# Mutating a minibinder against TrmO

The target was bacterial tRNA (N6-threonylcarbamoyladenosine(37)-N6)-methyltransferase TrmO.

Target sequence: MVKAGFLLGLAGLCSAGLLAEQKTEQKEAPTSQQAPPPKEAAQVTYTVWPIGWVRKKADKTYLEIDKKYQPGLLGVEELSEIWVLYWFDRNDTPQKRSILQVHPKGDPNNPIRGVFATRAPVRPNLIALSRCKIRSVKENIIEIDQIDAFPDTPILDLKP

Starting binder: MSILGSGKEEFYAFFRALYKAKDDPEGKRKETVERLRRMAEDVLDAIKDPALREEAREAFDMLVRLVENGRDNDNLDQYVFYFQYQ

Co-folded model of the target and the binder:
Amino acid sequence: MVKAGFLLGLAGLCSAGLLAEQKTEQKEAPTSQQAPPPKEAAQVTYTVWPIGWVRKKADKTYLEIDKKYQPGLLGVEELSEIWVLYWFDRNDTPQKRSILQVHPKGDPNNPIRGVFATRAPVRPNLIALSRCKIRSVKENIIEIDQIDAFPDTPILDLKP
Amino acid sequence: MSILGSGKEEFYAFFRALYKAKDDPEGKRKETVERLRRMAEDVLDAIKDPALREEAREAFDMLVRLVENGRDNDNLDQYVFYFQYQ
């Protein structure tokens, strides 16, 4: 098992080793004046943006949905649980987005796994999933029981 | 950062205990939560920067409350990766 250098003073080496094992795409858009051939799907990008934010005040946790998306909450009050898709914004660096293998759970004693076989917060697209119990819905505010996300975490989507 | 210095053993022990808490019997949950709170205080005591200590306190309290309420820690790793770089 790779030592917990990420946490124990070998973080630079372990992170560099993981990054060195990855082939970073250096290609930019083509500079040719002729129309380039169609690019592979990896060169096509899509845009997401926050629809709301995780808020934590006192003992309450709620999802504050941007008011312009409030009509999309019709029927959410009938659900007992909801999946919250959010962004790992506290781990959003180019270095962390280039990591493809980790020791799961941050424990160096665990065998290395690919990030797509884990819930690792370091990965190409920093999408997180949490299932939350709905306590109430009022206008653009969904009160939930708990979510394992930092305050002010940007929410990308909600799904039953 | 001081959490990686004198407090690193306590830090890893705390998060390892958080991961294992779901394996504890439901009837032992109160004892598990009490142990986790003591372990969290040991980590917090080792953090010298007051702003970082308060940020960690809020996060660790939330994580222990997830165990107290019988919830899974689906994205616990985000706290490990965040705090280990402070």

All structures and effects on binding described here were predicted computationally, not measured in a laboratory.

## Round 1: D77W+Y82Q

D77W+Y82Q was computed to bind more weakly than the starting design, which remained the reference. In binder helix 4, Trp77 spread across the target's loops but lacked Asp77's hydrogen bond to the Lys105 backbone. Gln82 kept Tyr82's packing on target Phe150 but lost Arg90, and binder Gln78 lost hydrogen bonds to Tyr86 and Asn91. The added bulk apparently did not repay these losses.

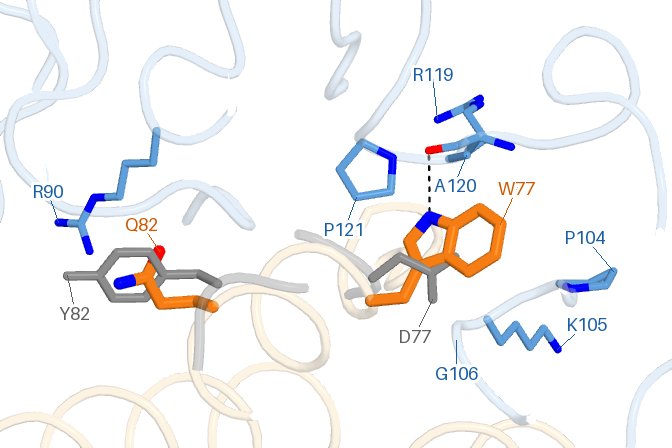
D77W+Y82Q near target Arg90, Lys105 and Pro121, with old side chains gray, new ones orange and target residues blue. Only one of the repeated predictions is pictured each time, with dashes for its possible hydrogen bonds; only those that persist from model to model count as bonds in the text.

## Round 2: K22R+Y82R

In the K22R+Y82R variant, the binder's predicted hold was weaker, and no reliable bound arrangement emerged. Binder Lys22, in helix 1, had made no lasting contact, whereas Tyr82 had rested against target Arg90 and Phe150. An arginine beside Arg90 might be repelled, but this remained conjecture.

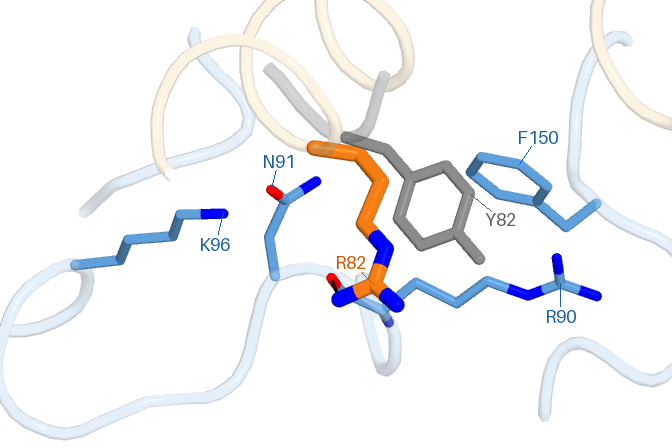
Y82R with target Arg90, Asn91, Lys96 and Phe150.

## Round 3: A59S+Y79H

For A59S+Y79H, the modelled interface bound better, and this became the reference. In binder helix 3, Ser59 grazed target Phe150, where Ala59 had lacked a steady partner. His79 preserved Tyr79's packing on Phe150 but hydrogen-bonded to the backbone of Asp148 instead of Ala149. Binder Leu76 also gained a backbone bond to Asp148. The smaller ring may have let helix 4 settle against this loop, though neither mutation was tested alone.

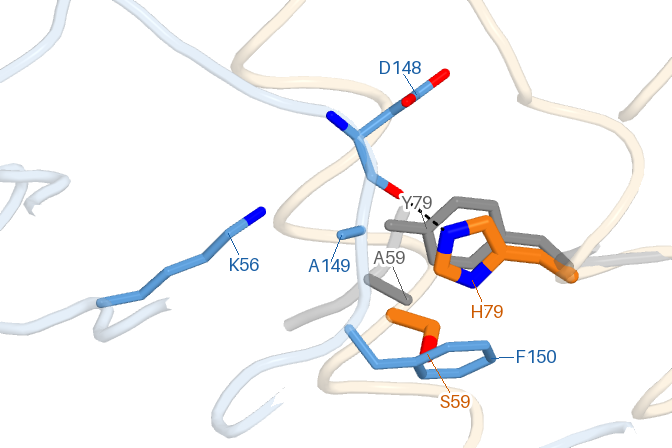
A59S+Y79H with target Asp148, Ala149 and Phe150.

## Round 4: M62R+Y82E

Computed binding for M62R+Y82E was far weaker, and the binder could not be placed with confidence. Met62, in binder helix 3, had lain against target Lys56 and Asp148, and Tyr82 against Arg90 and Phe150. With both positive and negative replacements at 82 faring poorly, loss of the ring seemed a likelier common cause than charge, although partner mutations clouded each case.

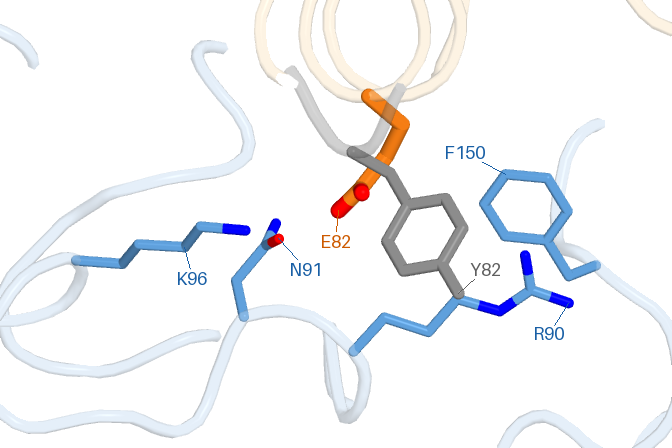
Y82E with target Arg90, Asn91, Lys96 and Phe150.

## Round 5: F81I

In the F81I variant, the predicted hold was much weaker. Phe81, in binder helix 4, had packed against target Val102, Gly106, Pro121 and Val122, while its backbone hydrogen-bonded to Lys96. Ile81 retained only Pro121, and nearby backbone bonds to Asp148 disappeared. Hydrophobicity alone was evidently insufficient: the shorter, branched side chain probably could not span this patch.

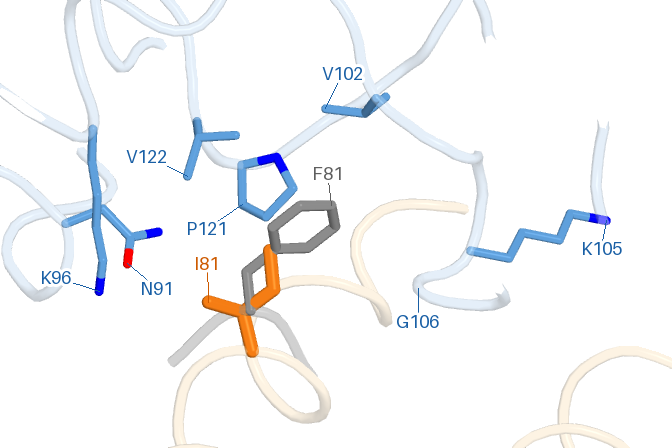
F81I with target Val102, Gly106, Pro121 and Val122.

## Round 6: L63I+Q78Y

For L63I+Q78Y, the interface was predicted to bind worse. Binder position 63 lost only a glancing contact with target Asp148. Binder Gln78 had hydrogen-bonded to target Tyr86, Asn91 and Asp148 while packing against Phe88, Pro121 and Phe150. Tyr78 kept the packing but bonded to Asp89 and Arg90 instead, and the binder shifted. The ring may have been too bulky for the original fit.

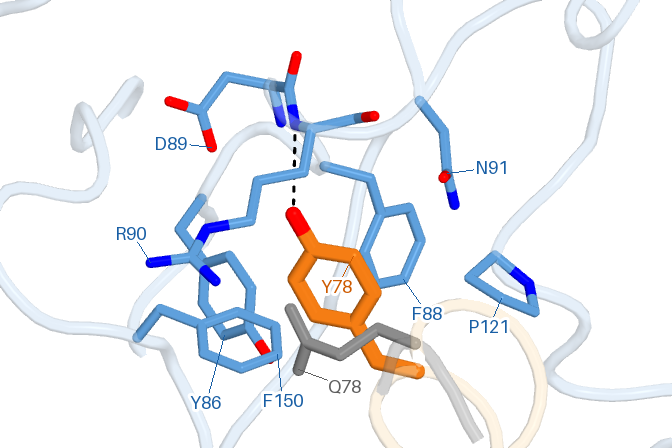
Q78Y with target Tyr86, Phe88, Asp89, Arg90 and Phe150.

## Round 7: Y85D

Y85D gave tighter computed binding and joined the reference. Near the end of binder helix 4, Tyr85 had leaned on target Lys96, and Asp85 formed a salt bridge with it. This mutation stood alone, suggesting that the lysine was better served by an opposite charge than by a ring.

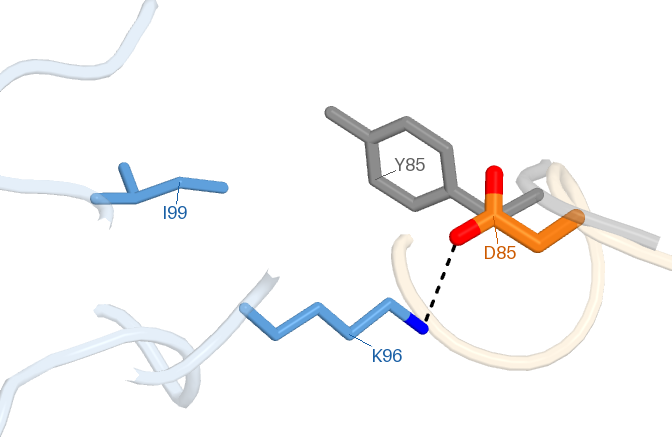
Y85D with target Lys96 and Ile99.

## Round 8: R16S+Q78M

With R16S+Q78M, the modelled hold was far weaker. In binder helix 1, Ser16 gave up Arg16's salt bridge and packing with target Asp107. Met78 fitted among target Tyr86, Phe88, Pro121 and Phe150 but made none of glutamine's hydrogen bonds. Together with Tyr78, this suggested that packing could not replace those bonds, though Ser16 may have shared the cost.

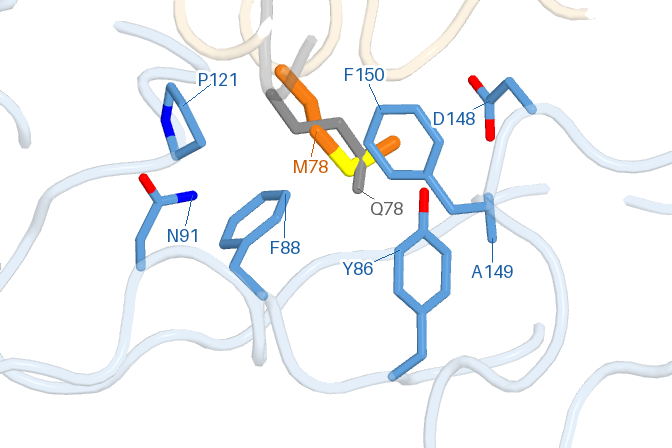
Q78M with target Tyr86, Phe88, Pro121 and Phe150.

## Round 9: R16K+Y19Q

The R16K+Y19Q interface was predicted to bind much worse. In binder helix 1, Lys16 kept the salt bridge to target Asp107 without arginine's packing, and Gln19 still touched Lys105 as Tyr19 had. Farther away, binder Leu76 and Gln78 lost backbone bonds to Asp148 and Asn91. These modest changes did not clearly explain so large a decline.

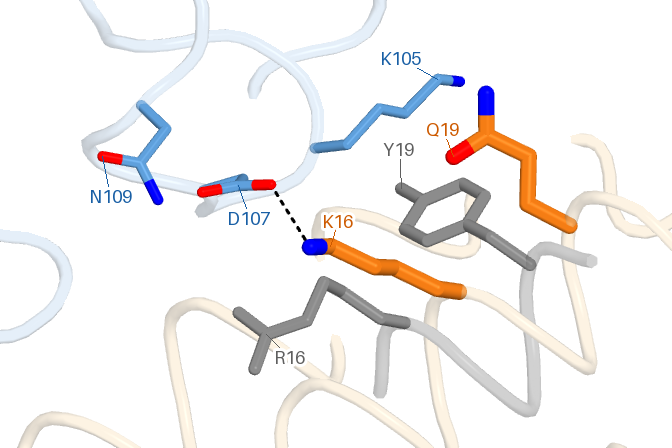
R16K+Y19Q with target Lys105, Asp107 and Asn109.

## Round 10: M62Y+F81N

Computed for M62Y+F81N was far weaker binding. Binder Tyr62 traded methionine's contact with target Asp148 for Gln146 and added hydrogen bonds to Thr61 and the Ile147 backbone. Binder Asn81 bonded to Asn91 and Lys96 but, like Ile81, kept only Pro121 of phenylalanine's packing partners. New polar contacts apparently could not compensate for uncovering the nonpolar patch.

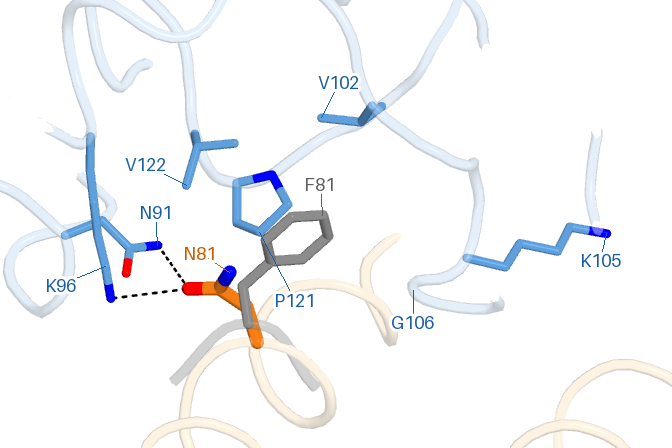
F81N with target Asn91, Lys96, Val102, Pro121 and Val122.

## Round 11: F81Y

In the F81Y variant, the predicted hold was essentially unchanged, so Phe81 stayed. Binder Tyr81 lost target Val102 and Gly106 but kept Pro121, Val122 and the backbone bond to Lys96. An aromatic ring reaching both Pro121 and Val122 thus seemed sufficient. Binder Arg16 also lost its salt bridge to Asp107, with no evident net penalty.

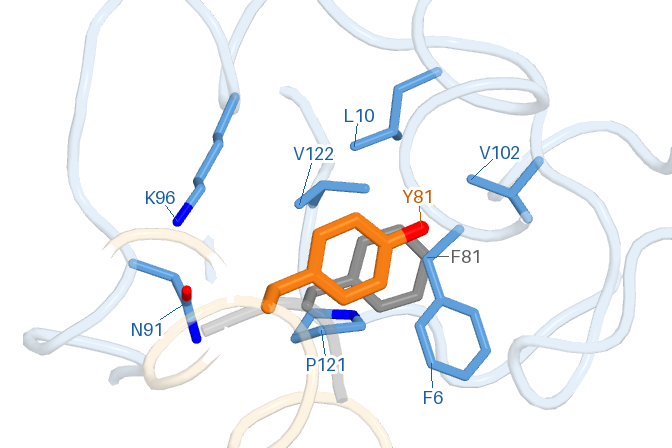
F81Y with target Lys96, Val102, Pro121 and Val122.

## Round 12: G27S+R71K

For G27S+R71K, the modelled interface bound better, and both mutations entered the reference. Binder loop position 27 had no stable target contact before or after. In the loop preceding helix 4, Lys71 preserved arginine's salt bridge to target Asp145 and bond to the Arg131 backbone, and added packing on Asp145. Binder Asp74 and Asp77 gained hydrogen bonds to the Arg131 and Lys105 backbones. The slimmer lysine may have seated the loop better, but Ser27 could also have contributed.

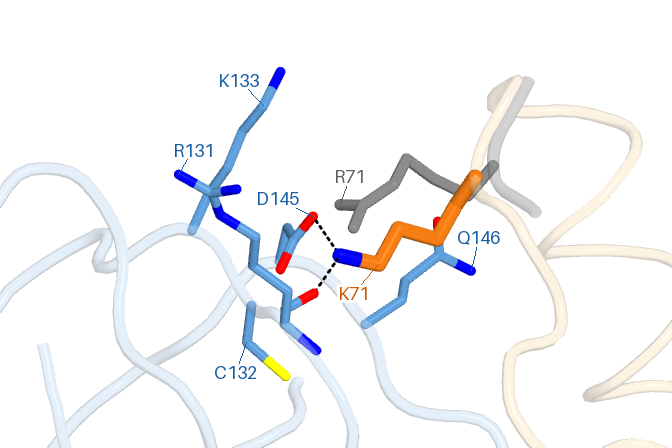
R71K with target Arg131, Asp145 and Gln146.

## Round 13: F81Y

On the updated reference, F81Y left computed binding about the same and was not kept. Binder Tyr81 again retained target Pro121, Val122 and the bond to Lys96 while releasing Val102 and Gly106, suggesting that the latter contacts were dispensable.

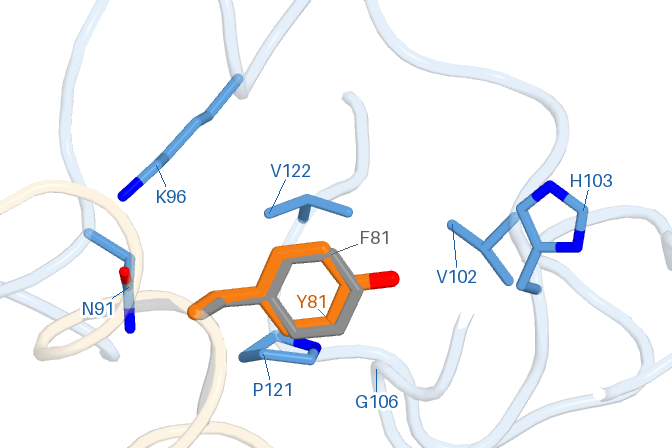
F81Y with target Val102, Gly106, Pro121 and Val122.

## Round 14: S6A

With S6A, the binder's predicted hold hardly changed, and Ser6 stayed. Neither residue at this loop position near the binder's N-terminus engaged the target steadily, so removing the hydroxyl probably cost the interface little.

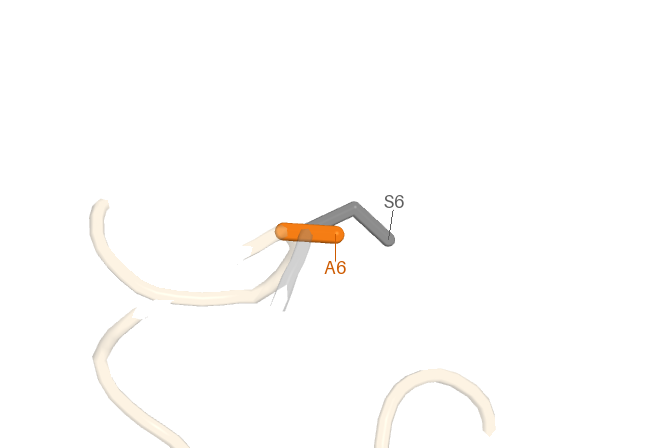
S6A, with no target residue close enough to be drawn.

## Round 15: D74S

For D74S, the interface was predicted to bind worse. Asp74, in the binder loop before helix 4, had packed on target Ser130, hydrogen-bonded to the Arg131 backbone and bonded through its own backbone to Asp148. Ser74 merely brushed Arg119 and Asp148, and binder Asp77 lost its bond to Lys105. Serine was probably too short to tie the loop to the target's strand.

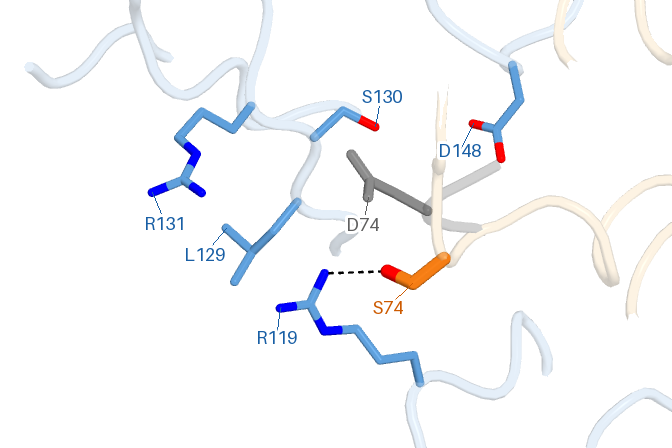
D74S with target Arg119, Ser130, Arg131 and Asp148.

## Round 16: D74S+F81Y

Computed binding for D74S+F81Y was weaker, leaving the reference in place. Binder Ser74 hydrogen-bonded to target Arg119 but again lacked aspartate's links to Ser130, Arg131 and Asp148. Tyr81 covered Pro121 and Val122 as before. Since F81Y alone had been neutral and D74S alone unfavorable, the serine was the likely cause.

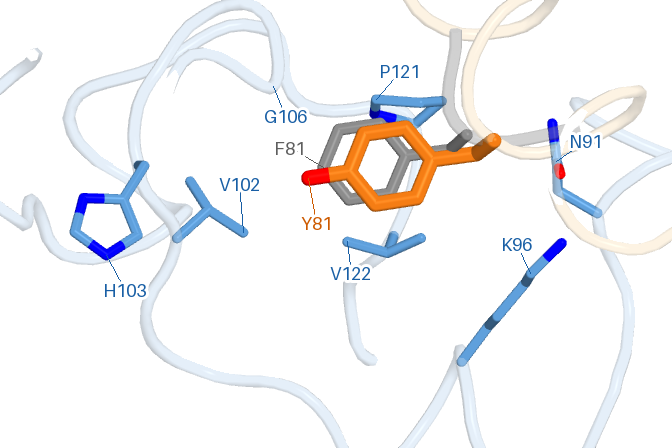
F81Y with target Val102, Gly106, Pro121 and Val122.

## The final design

The best design came from round 12 and carried G27S+A59S+R71K+Y79H+Y85D. It was predicted to bind far better than the starting binder, with a confidently modelled interface.

Final binder: MSILGSGKEEFYAFFRALYKAKDDPESKRKETVERLRRMAEDVLDAIKDPALREEARESFDMLVRLVENGKDNDNLDQHVFYFQDQ

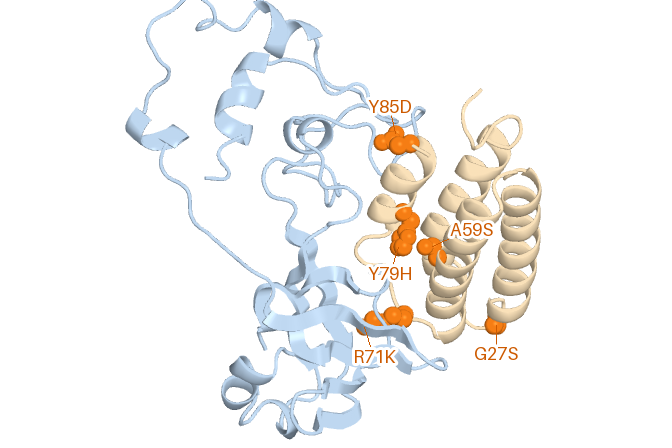
The final complex, with the target pale blue, the binder pale orange and side chains differing from the start as orange spheres.

## What this target wants from a binder

The predictions favored an interface built on binder helix 4 and the preceding loop. Single mutations gave the clearest lessons: phenylalanine or tyrosine at 81 to cover target Pro121 and Val122, aspartate at 85 to pair with Lys96, and aspartate at 74 to reach the Arg131 backbone.

Paired mutations pointed, less firmly, to glutamine at 78 for its hydrogen bonds, histidine at 79 and tyrosine at 82 against target Phe150, and lysine at 71 opposite Asp145. They also favored retaining binder Arg16, Tyr19, Met62 and Asp77. Binder Asn75, never mutated, hydrogen-bonded to target Tyr86, Leu129, Ser130 and Asp148.

The predictions argued against smaller, nonaromatic side chains at 81, serine at 74 and, more tentatively, removing the ring at 82 or replacing the amide at 78. Extra contacts were no guarantee of better predicted binding when they came at the expense of existing packing and hydrogen bonds.